Interviewer: The target is a serine hydrolase domain-containing protein, with this sequence: MSIFSHDRGVLLLARGDELLVDRVAGVADEVTGAPCTSATRFQIASISKQMAAVAVLLLAERGTLRLTDPVVRWLPDPPPAWSGITLHHLLTHTSGLGHWEEHPAVDLVAPAEPDELLAAFAAVPPLFRPGAAWHYSSPGYVLLARTVERVTGRPYAEFLAEEVFAPLGMTDSFAGSGAGRPDVAVGHEGGRPVPSWDLATVSMGAGDVWCTGADLLTWLDVPRRGRLLGPSSVAAMIAPHAPTGRPGEAYGYGFFVGPLAGRRAVHHSGDNGGYKAFAAWLPEEDQRLVLLSNQAEVNPMAVTSVLDRATA

The starting minibinder is: MKIKSLEIFKFFDNIYTIFVEDEEGVHRFAIYYLDGEVEILNPQEEEYLEMVEEIFKEYIKEQE

Structure prediction before any mutation:
Amino acid sequence: MSIFSHDRGVLLLARGDELLVDRVAGVADEVTGAPCTSATRFQIASISKQMAAVAVLLLAERGTLRLTDPVVRWLPDPPPAWSGITLHHLLTHTSGLGHWEEHPAVDLVAPAEPDELLAAFAAVPPLFRPGAAWHYSSPGYVLLARTVERVTGRPYAEFLAEEVFAPLGMTDSFAGSGAGRPDVAVGHEGGRPVPSWDLATVSMGAGDVWCTGADLLTWLDVPRRGRLLGPSSVAAMIAPHAPTGRPGEAYGYGFFVGPLAGRRAVHHSGDNGGYKAFAAWLPEEDQRLVLLSNQAEVNPMAVTSVLDRATA
Amino acid sequence: MKIKSLEIFKFFDNIYTIFVEDEEGVHRFAIYYLDGEVEILNPQEEEYLEMVEEIFKEYIKEQE
């Protein structure tokens, strides 16, 4: 089954600097009939965690925070149960904080005041002591983005625009609400538009970035070419800090690290309401894979079958 | 501490992983190595820092 006969979005596959696959298909908005184009921006969902990780690493290089800092240093009125959680634990998903399943009272589509959101996260005790296990936590990455705001005194979306996207030339990328932005794709389920998750508060740092396919391909040059960061920070970002429980797979800072279609890769998928995304760099053959879709039914991992064709 | 097992792997260019098993469990260290310089990439307790660096430097010397 062709991934794009039923999907709406973008598929890019590069080897070195050569594009092997460059596909755009479907409609950006089923109500208006606006087509997807190379300029269409999609929510990249949890791939956004990579941008949060780079923001934290930039501040660590500047000496304005340390990865060993307890997160409670940077939060107003934190619960005592979080006193042992460091920024490193949040980056690697080893903090013991729950994910959205452990927080069913959090409404992903509604904006939330920062203190109310913090209280909602704190209402569930940590699942384990910091460093003791691995459990994926978008709330943990929301705390990282709040830390960036506290350290810099700047809105997180503004920090990303000025310190991350602009220096990389990612001129079509941004964080936060898509409202009023040109060329944004609407998310769909069953061919119908669905409400966006709140990207300015609830998903900030965890799932809040929008990219074109070309910008997300450029983003992969951060680990691939060592952009923005010094060499040891790049190495730390893609280092296998914690096993995820899947064979050969670990988590770095915002990256899954391990096998993809039998090859070493750094990668991440994204799944917000109505959006699916996938980005990977496979260093052995210098391949980059980008999938963006505004359809909830897309399985982003099914796209890895294109990698078999490229190795021929 | 009493080391029960030790494994070292090259993971990516200039990135190595060290697993040390002692009485308290398995400890994982990520190492950046370039041109004789060693940097431990993940935060560690001070008691492990000098030990891990010595272990890695001996490993690299044996590879050459």

Designer: All structures and binding outcomes here are predicted rather than measured.

Interviewer: What happens with the binder mutations Phe11→Met, Phe12→Met and Leu41→Phe together?

Designer: Predicted affinity decreases, so the starting design stays. There, Phe11 rests on the target's Pro240 and Val257, Phe12 on its Ile238, Val257, Arg264, Val266 and Pro283, and loop residue Leu41 on its Ser232, Ala235 and Ala236. The variant cannot be placed reliably. Flexible methionines may replace flat rings poorly, but no single mutation can be blamed.

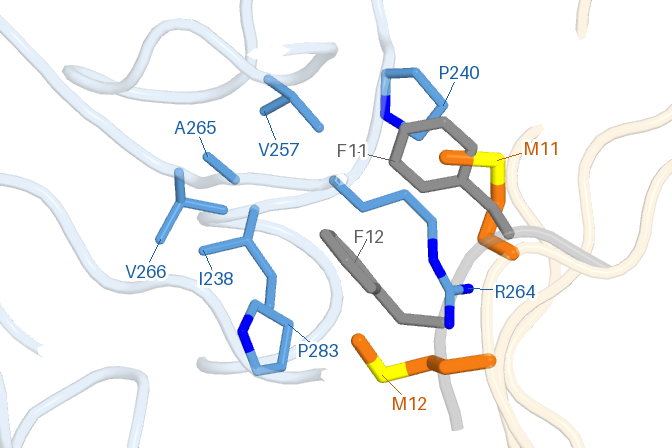
Phe11→Met and Phe12→Met laid onto the earlier pose near target Pro240, Val257 and Val266, with old side chains gray, new ones orange and target residues blue. Only one of the repeated predictions is pictured each time, with dashes for its possible hydrogen bonds; some don't hold up in repeat predictions, and the text doesn't count them.

Interviewer: And Ile15→Val, in the binder's second strand?

Designer: It is predicted to be damaging and is dropped. Ile15 nestles against the target's Ala235, Ile238 and Ala239, whereas valine leaves the binding mode uncertain. Being one carbon smaller, it may not fill that nonpolar patch.

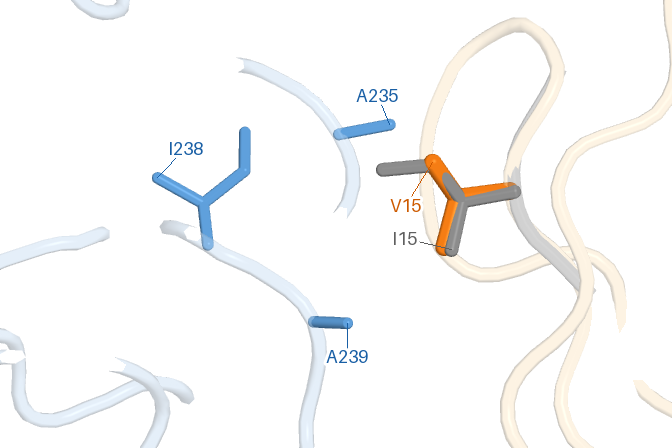
Ile15→Val beside target Ala235, Ile238 and Ala239.

Interviewer: What about Tyr32→Gln, in the third strand?

Designer: Predicted affinity is lower, so tyrosine stays. It lies against Ala235 on a target helix, and no dependable pose emerges with glutamine. A flexible amide probably covers the alanine's methyl group less well than a ring.

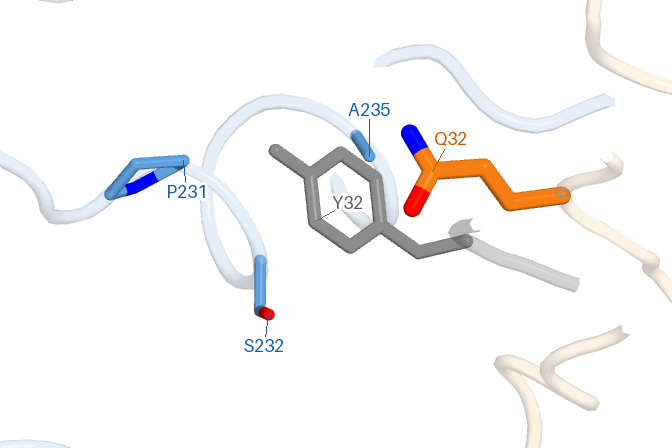
Tyr32→Gln beside target Pro231, Ser232 and Ala235.

Interviewer: How does the variant with Phe12→Tyr, Leu41→Lys and Pro43→Ala fare?

Designer: It is predicted to destabilize the complex and is set aside. It adds a hydroxyl in Phe12's largely hydrophobic site, puts a charge where Leu41 meets the target's alanines, and removes the proline touching target Thr68 and His88. Any of these could matter, and the new contacts are unresolved.

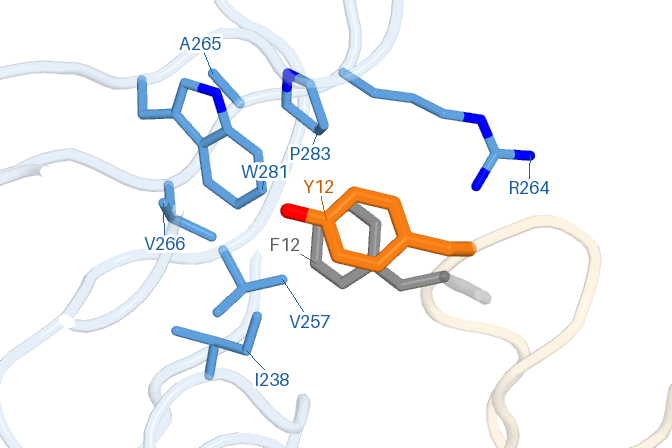
Phe12→Tyr among target Ile238, Val257, Val266, Trp281 and Pro283.

Interviewer: And Phe12→Ser alone?

Designer: Predicted affinity decreases, and Phe12 is retained. The variant has no trustworthy placement. Small, polar serine presumably cannot replace the ring's packing among the target's Ile238, Val257, Val266 and Pro283.

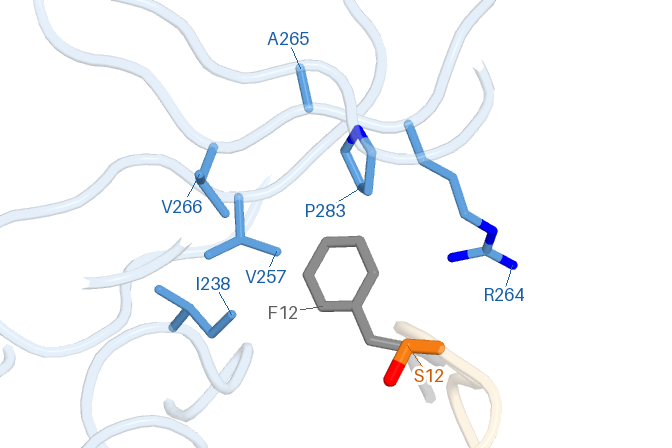
Phe12→Ser among target Ile238, Val257, Val266 and Pro283.

Interviewer: What does Tyr32→Phe do?

Designer: Predicted affinity increases, making this the running best. Tyrosine contacts the target's Ala235, while phenylalanine also reaches its Pro231 and Ser232. Taken with the glutamine result, this suggests that the ring is useful and settles against the helix more easily without a hydroxyl.

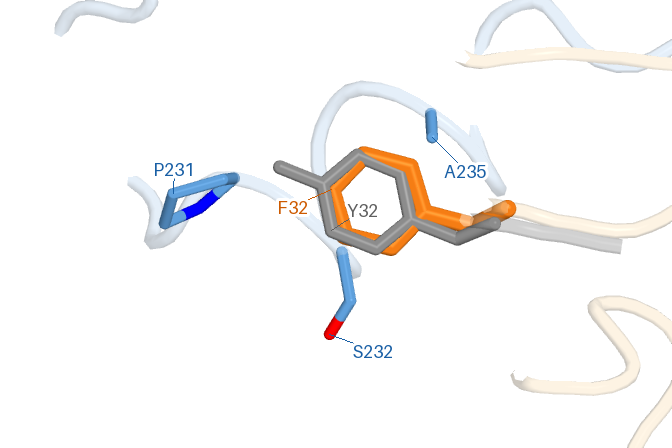
Tyr32→Phe beside target Pro231, Ser232 and Ala235.

Interviewer: And Ala30→Asn, on the same strand?

Designer: It is predicted to be advantageous and is carried forward. Alanine only grazes the target's Ala239 and Pro240. Asparagine packs against both and hydrogen-bonds to the target's His241 and Pro240 backbone. The amide's reach and polarity seem to outweigh the loss of a bond from binder Arg28 to the backbone of target His241.

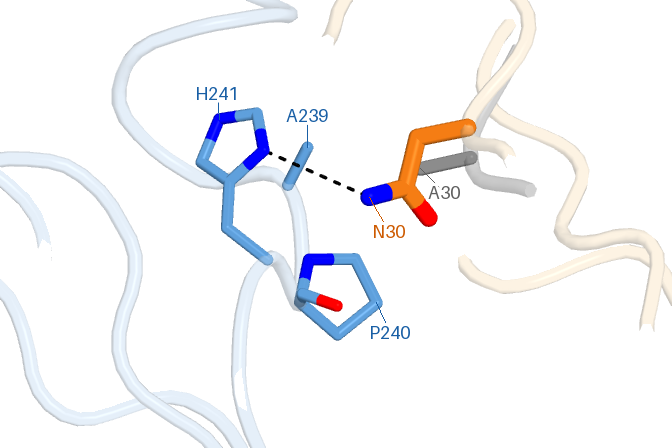
Ala30→Asn beside target Ala239, Pro240 and His241.

Interviewer: What about Phe9→Tyr, in the first strand?

Designer: Predicted affinity is about the same, so the running best keeps phenylalanine. Neither ring makes lasting contact with the target, which may be why the hydroxyl matters little.

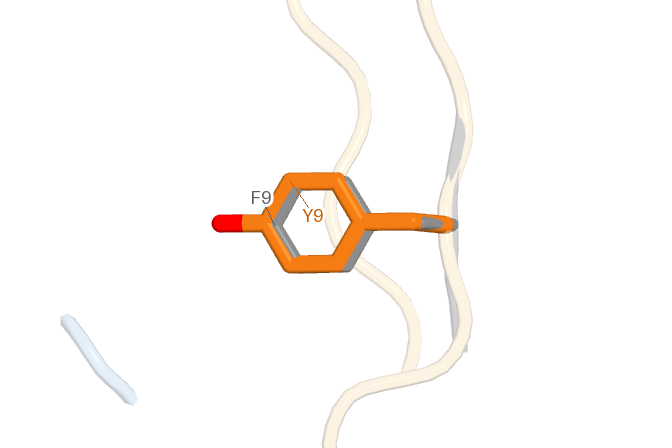
Phe9→Tyr, with no target residue close enough to draw.

Interviewer: And Arg28→Gln, in the third strand?

Designer: It is predicted to be tolerated, without a gain, so arginine stays. Glutamine preserves the hydrogen bond to the target's Pro240 backbone but gives up packing against its His241. Binder Asn30 also loses its bond to that backbone. Arginine's positive charge appears dispensable here.

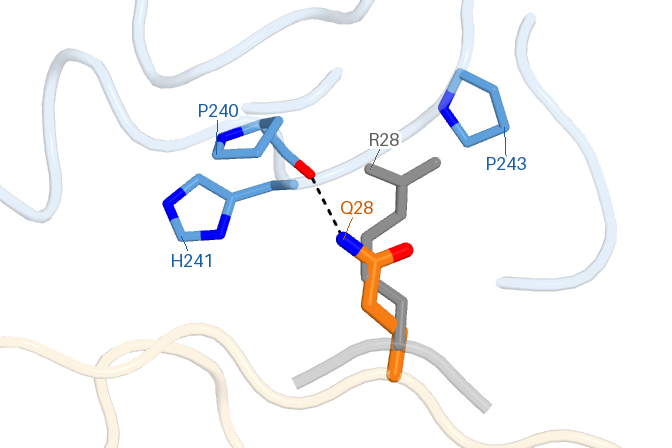
Arg28→Gln beside target Pro240, His241 and Pro243.

Interviewer: How about Phe11→Lys?

Designer: Predicted affinity is far lower, and the mutation is discarded. Phe11 covers the target's Pro240 and Val257 while its backbone hydrogen-bonds to target Arg264. Lysine could in principle keep that bond, yet no convincing complex emerges. The likely cost is exchanging a ring for a charge on a nonpolar surface.

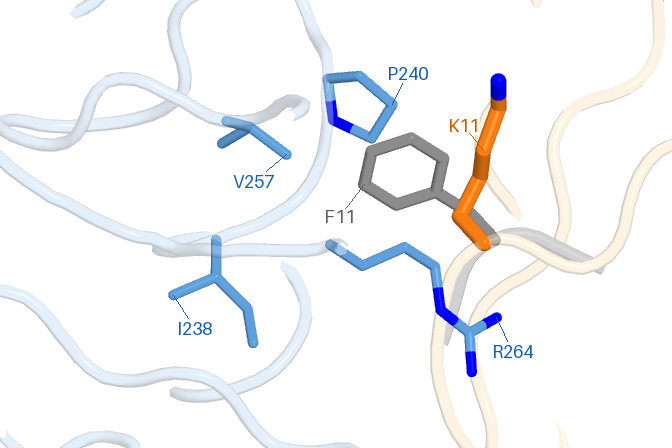
Phe11→Lys near target Ile238, Pro240, Val257 and Arg264.

Interviewer: What comes of combining Thr17→Arg, Phe32→Val and Leu41→Tyr?

Designer: The combination is predicted to be severely damaging, so the running best stands. Beforehand, second-strand Thr17 just brushes target Pro240, while binder Phe32 and Leu41 lie on the target helix around Ala235. Afterward, the pose is uncertain. Losing the ring at 32 or crowding at 17 or 41 could each contribute.

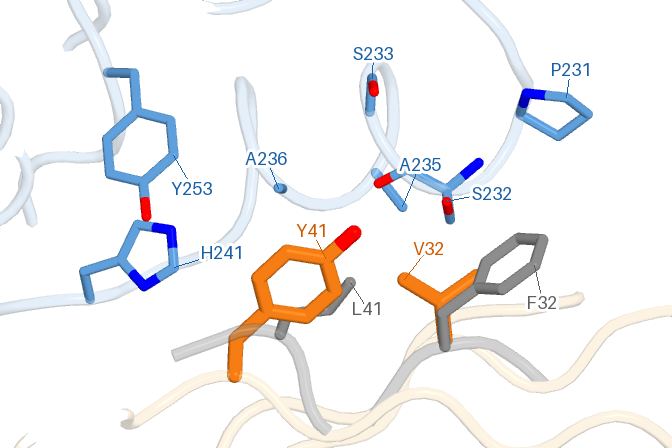
Leu41→Tyr and Phe32→Val laid onto the earlier pose near target Pro231, Ser232, Ala235 and Ala236.

Interviewer: And Leu49→His, in the binder's helix?

Designer: Predicted affinity is higher, and His49 joins the running best. Neither residue steadily touches the target, so the contacts do not explain the gain.

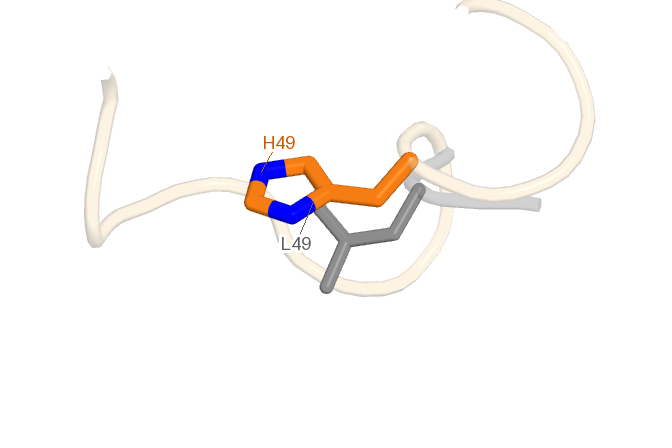
Leu49→His, with no target residue close enough to draw.

Interviewer: What about Lys10→Phe, in the first strand?

Designer: That is predicted to destabilize the complex, so lysine stays. Both side chains only skim target Arg264. Binder Ile15 gains contact with target Ala239, while binder Asn30 loses its bond to the target's Pro240 backbone. That same loss is tolerated with Arg28→Gln, so the cause is unclear.

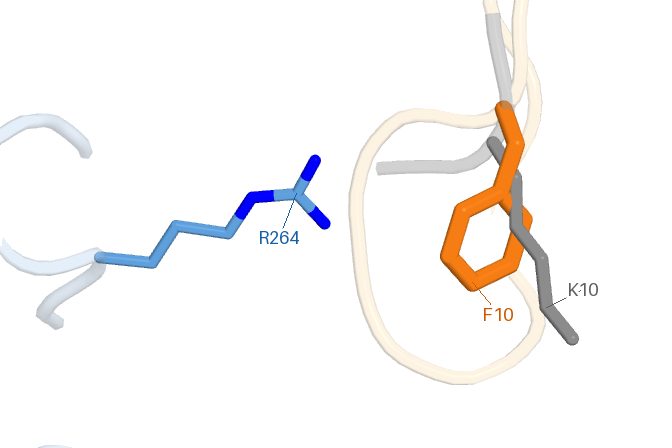
Lys10→Phe near target Arg264.

Interviewer: How do Phe9→Tyr, Asn42→Asp and Gln44→Asp fare together?

Designer: Predicted affinity increases, and all three are kept. In the binder's loop, Asp42 hydrogen-bonds to target His241, where asparagine has no steady partner. Position 44 trades packing against target His88 for a hydrogen bond to its neighbor His89. Binder Ile15 and Leu34 also gain contact with target Ala239 and Pro231, respectively. Carboxylates are good acceptors for histidine, and Tyr9 remains out of contact and is neutral alone, so the aspartates plausibly contribute, though neither is isolated.

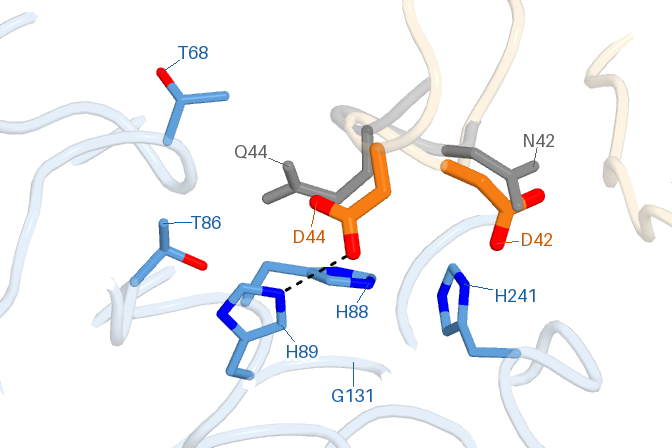
Asn42→Asp and Gln44→Asp near target His88, His89 and His241.

Interviewer: And Phe11→Trp with Leu34→Phe and Asp42→Ala?

Designer: Predicted affinity decreases sharply, and none is kept. Trp11 retains phenylalanine's contacts, adding packing against target Arg264 and a hydrogen bond to the target's Ile238 backbone. However, third-strand position 34 loses target Pro231, Ala42 loses the bond to target His241, and binder Asp44 lets go of target His89. Those losses may outweigh the gains, but tryptophan's own effect is unknown.

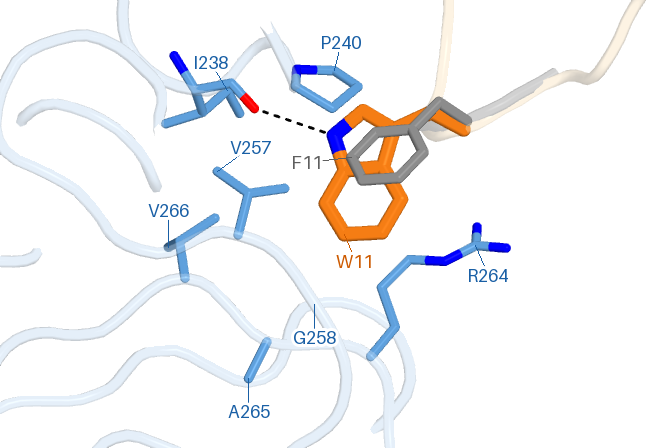
Phe11→Trp near target Ile238, Pro240, Val257 and Arg264.

Interviewer: Which design is best overall?

Designer: The one carrying Phe9→Tyr, Ala30→Asn, Tyr32→Phe, Asn42→Asp, Gln44→Asp and Leu49→His, whose predicted affinity is far higher than the starting design's. Its sequence is: MKIKSLEIYKFFDNIYTIFVEDEEGVHRFNIFYLDGEVEILDPDEEEYHEMVEEIFKEYIKEQE

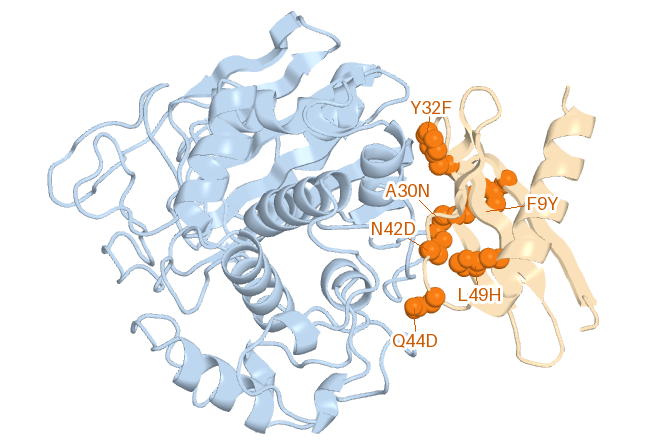
The final complex, with the target pale blue, the binder pale orange and side chains that differ from the start as orange spheres.

Interviewer: What does this target want from a binder?

Designer: The predictions favor a hydrophobic strand face. Binder Phe11 covers target Pro240 and Val257, Phe12 fits among target Ile238, Val266 and Pro283, Ile15 meets target Ala235, Ile238 and Ala239, and Phe32 lies against the target helix beside binder Leu34 and Leu41.

Around that face, they favor hydrogen-bonding side chains: asparagine at 30 and arginine or glutamine at 28 for the target's Pro240 backbone, and probably aspartates at 42 and 44 for its His241 and His89. Histidine at binder position 49 is also favored, for no evident reason.

They argue against lysine at 11, shrinking 12 or 15, glutamine at 32 and phenylalanine at 10. Replacing binder Leu41 also looks risky, although that evidence comes only from combined mutations.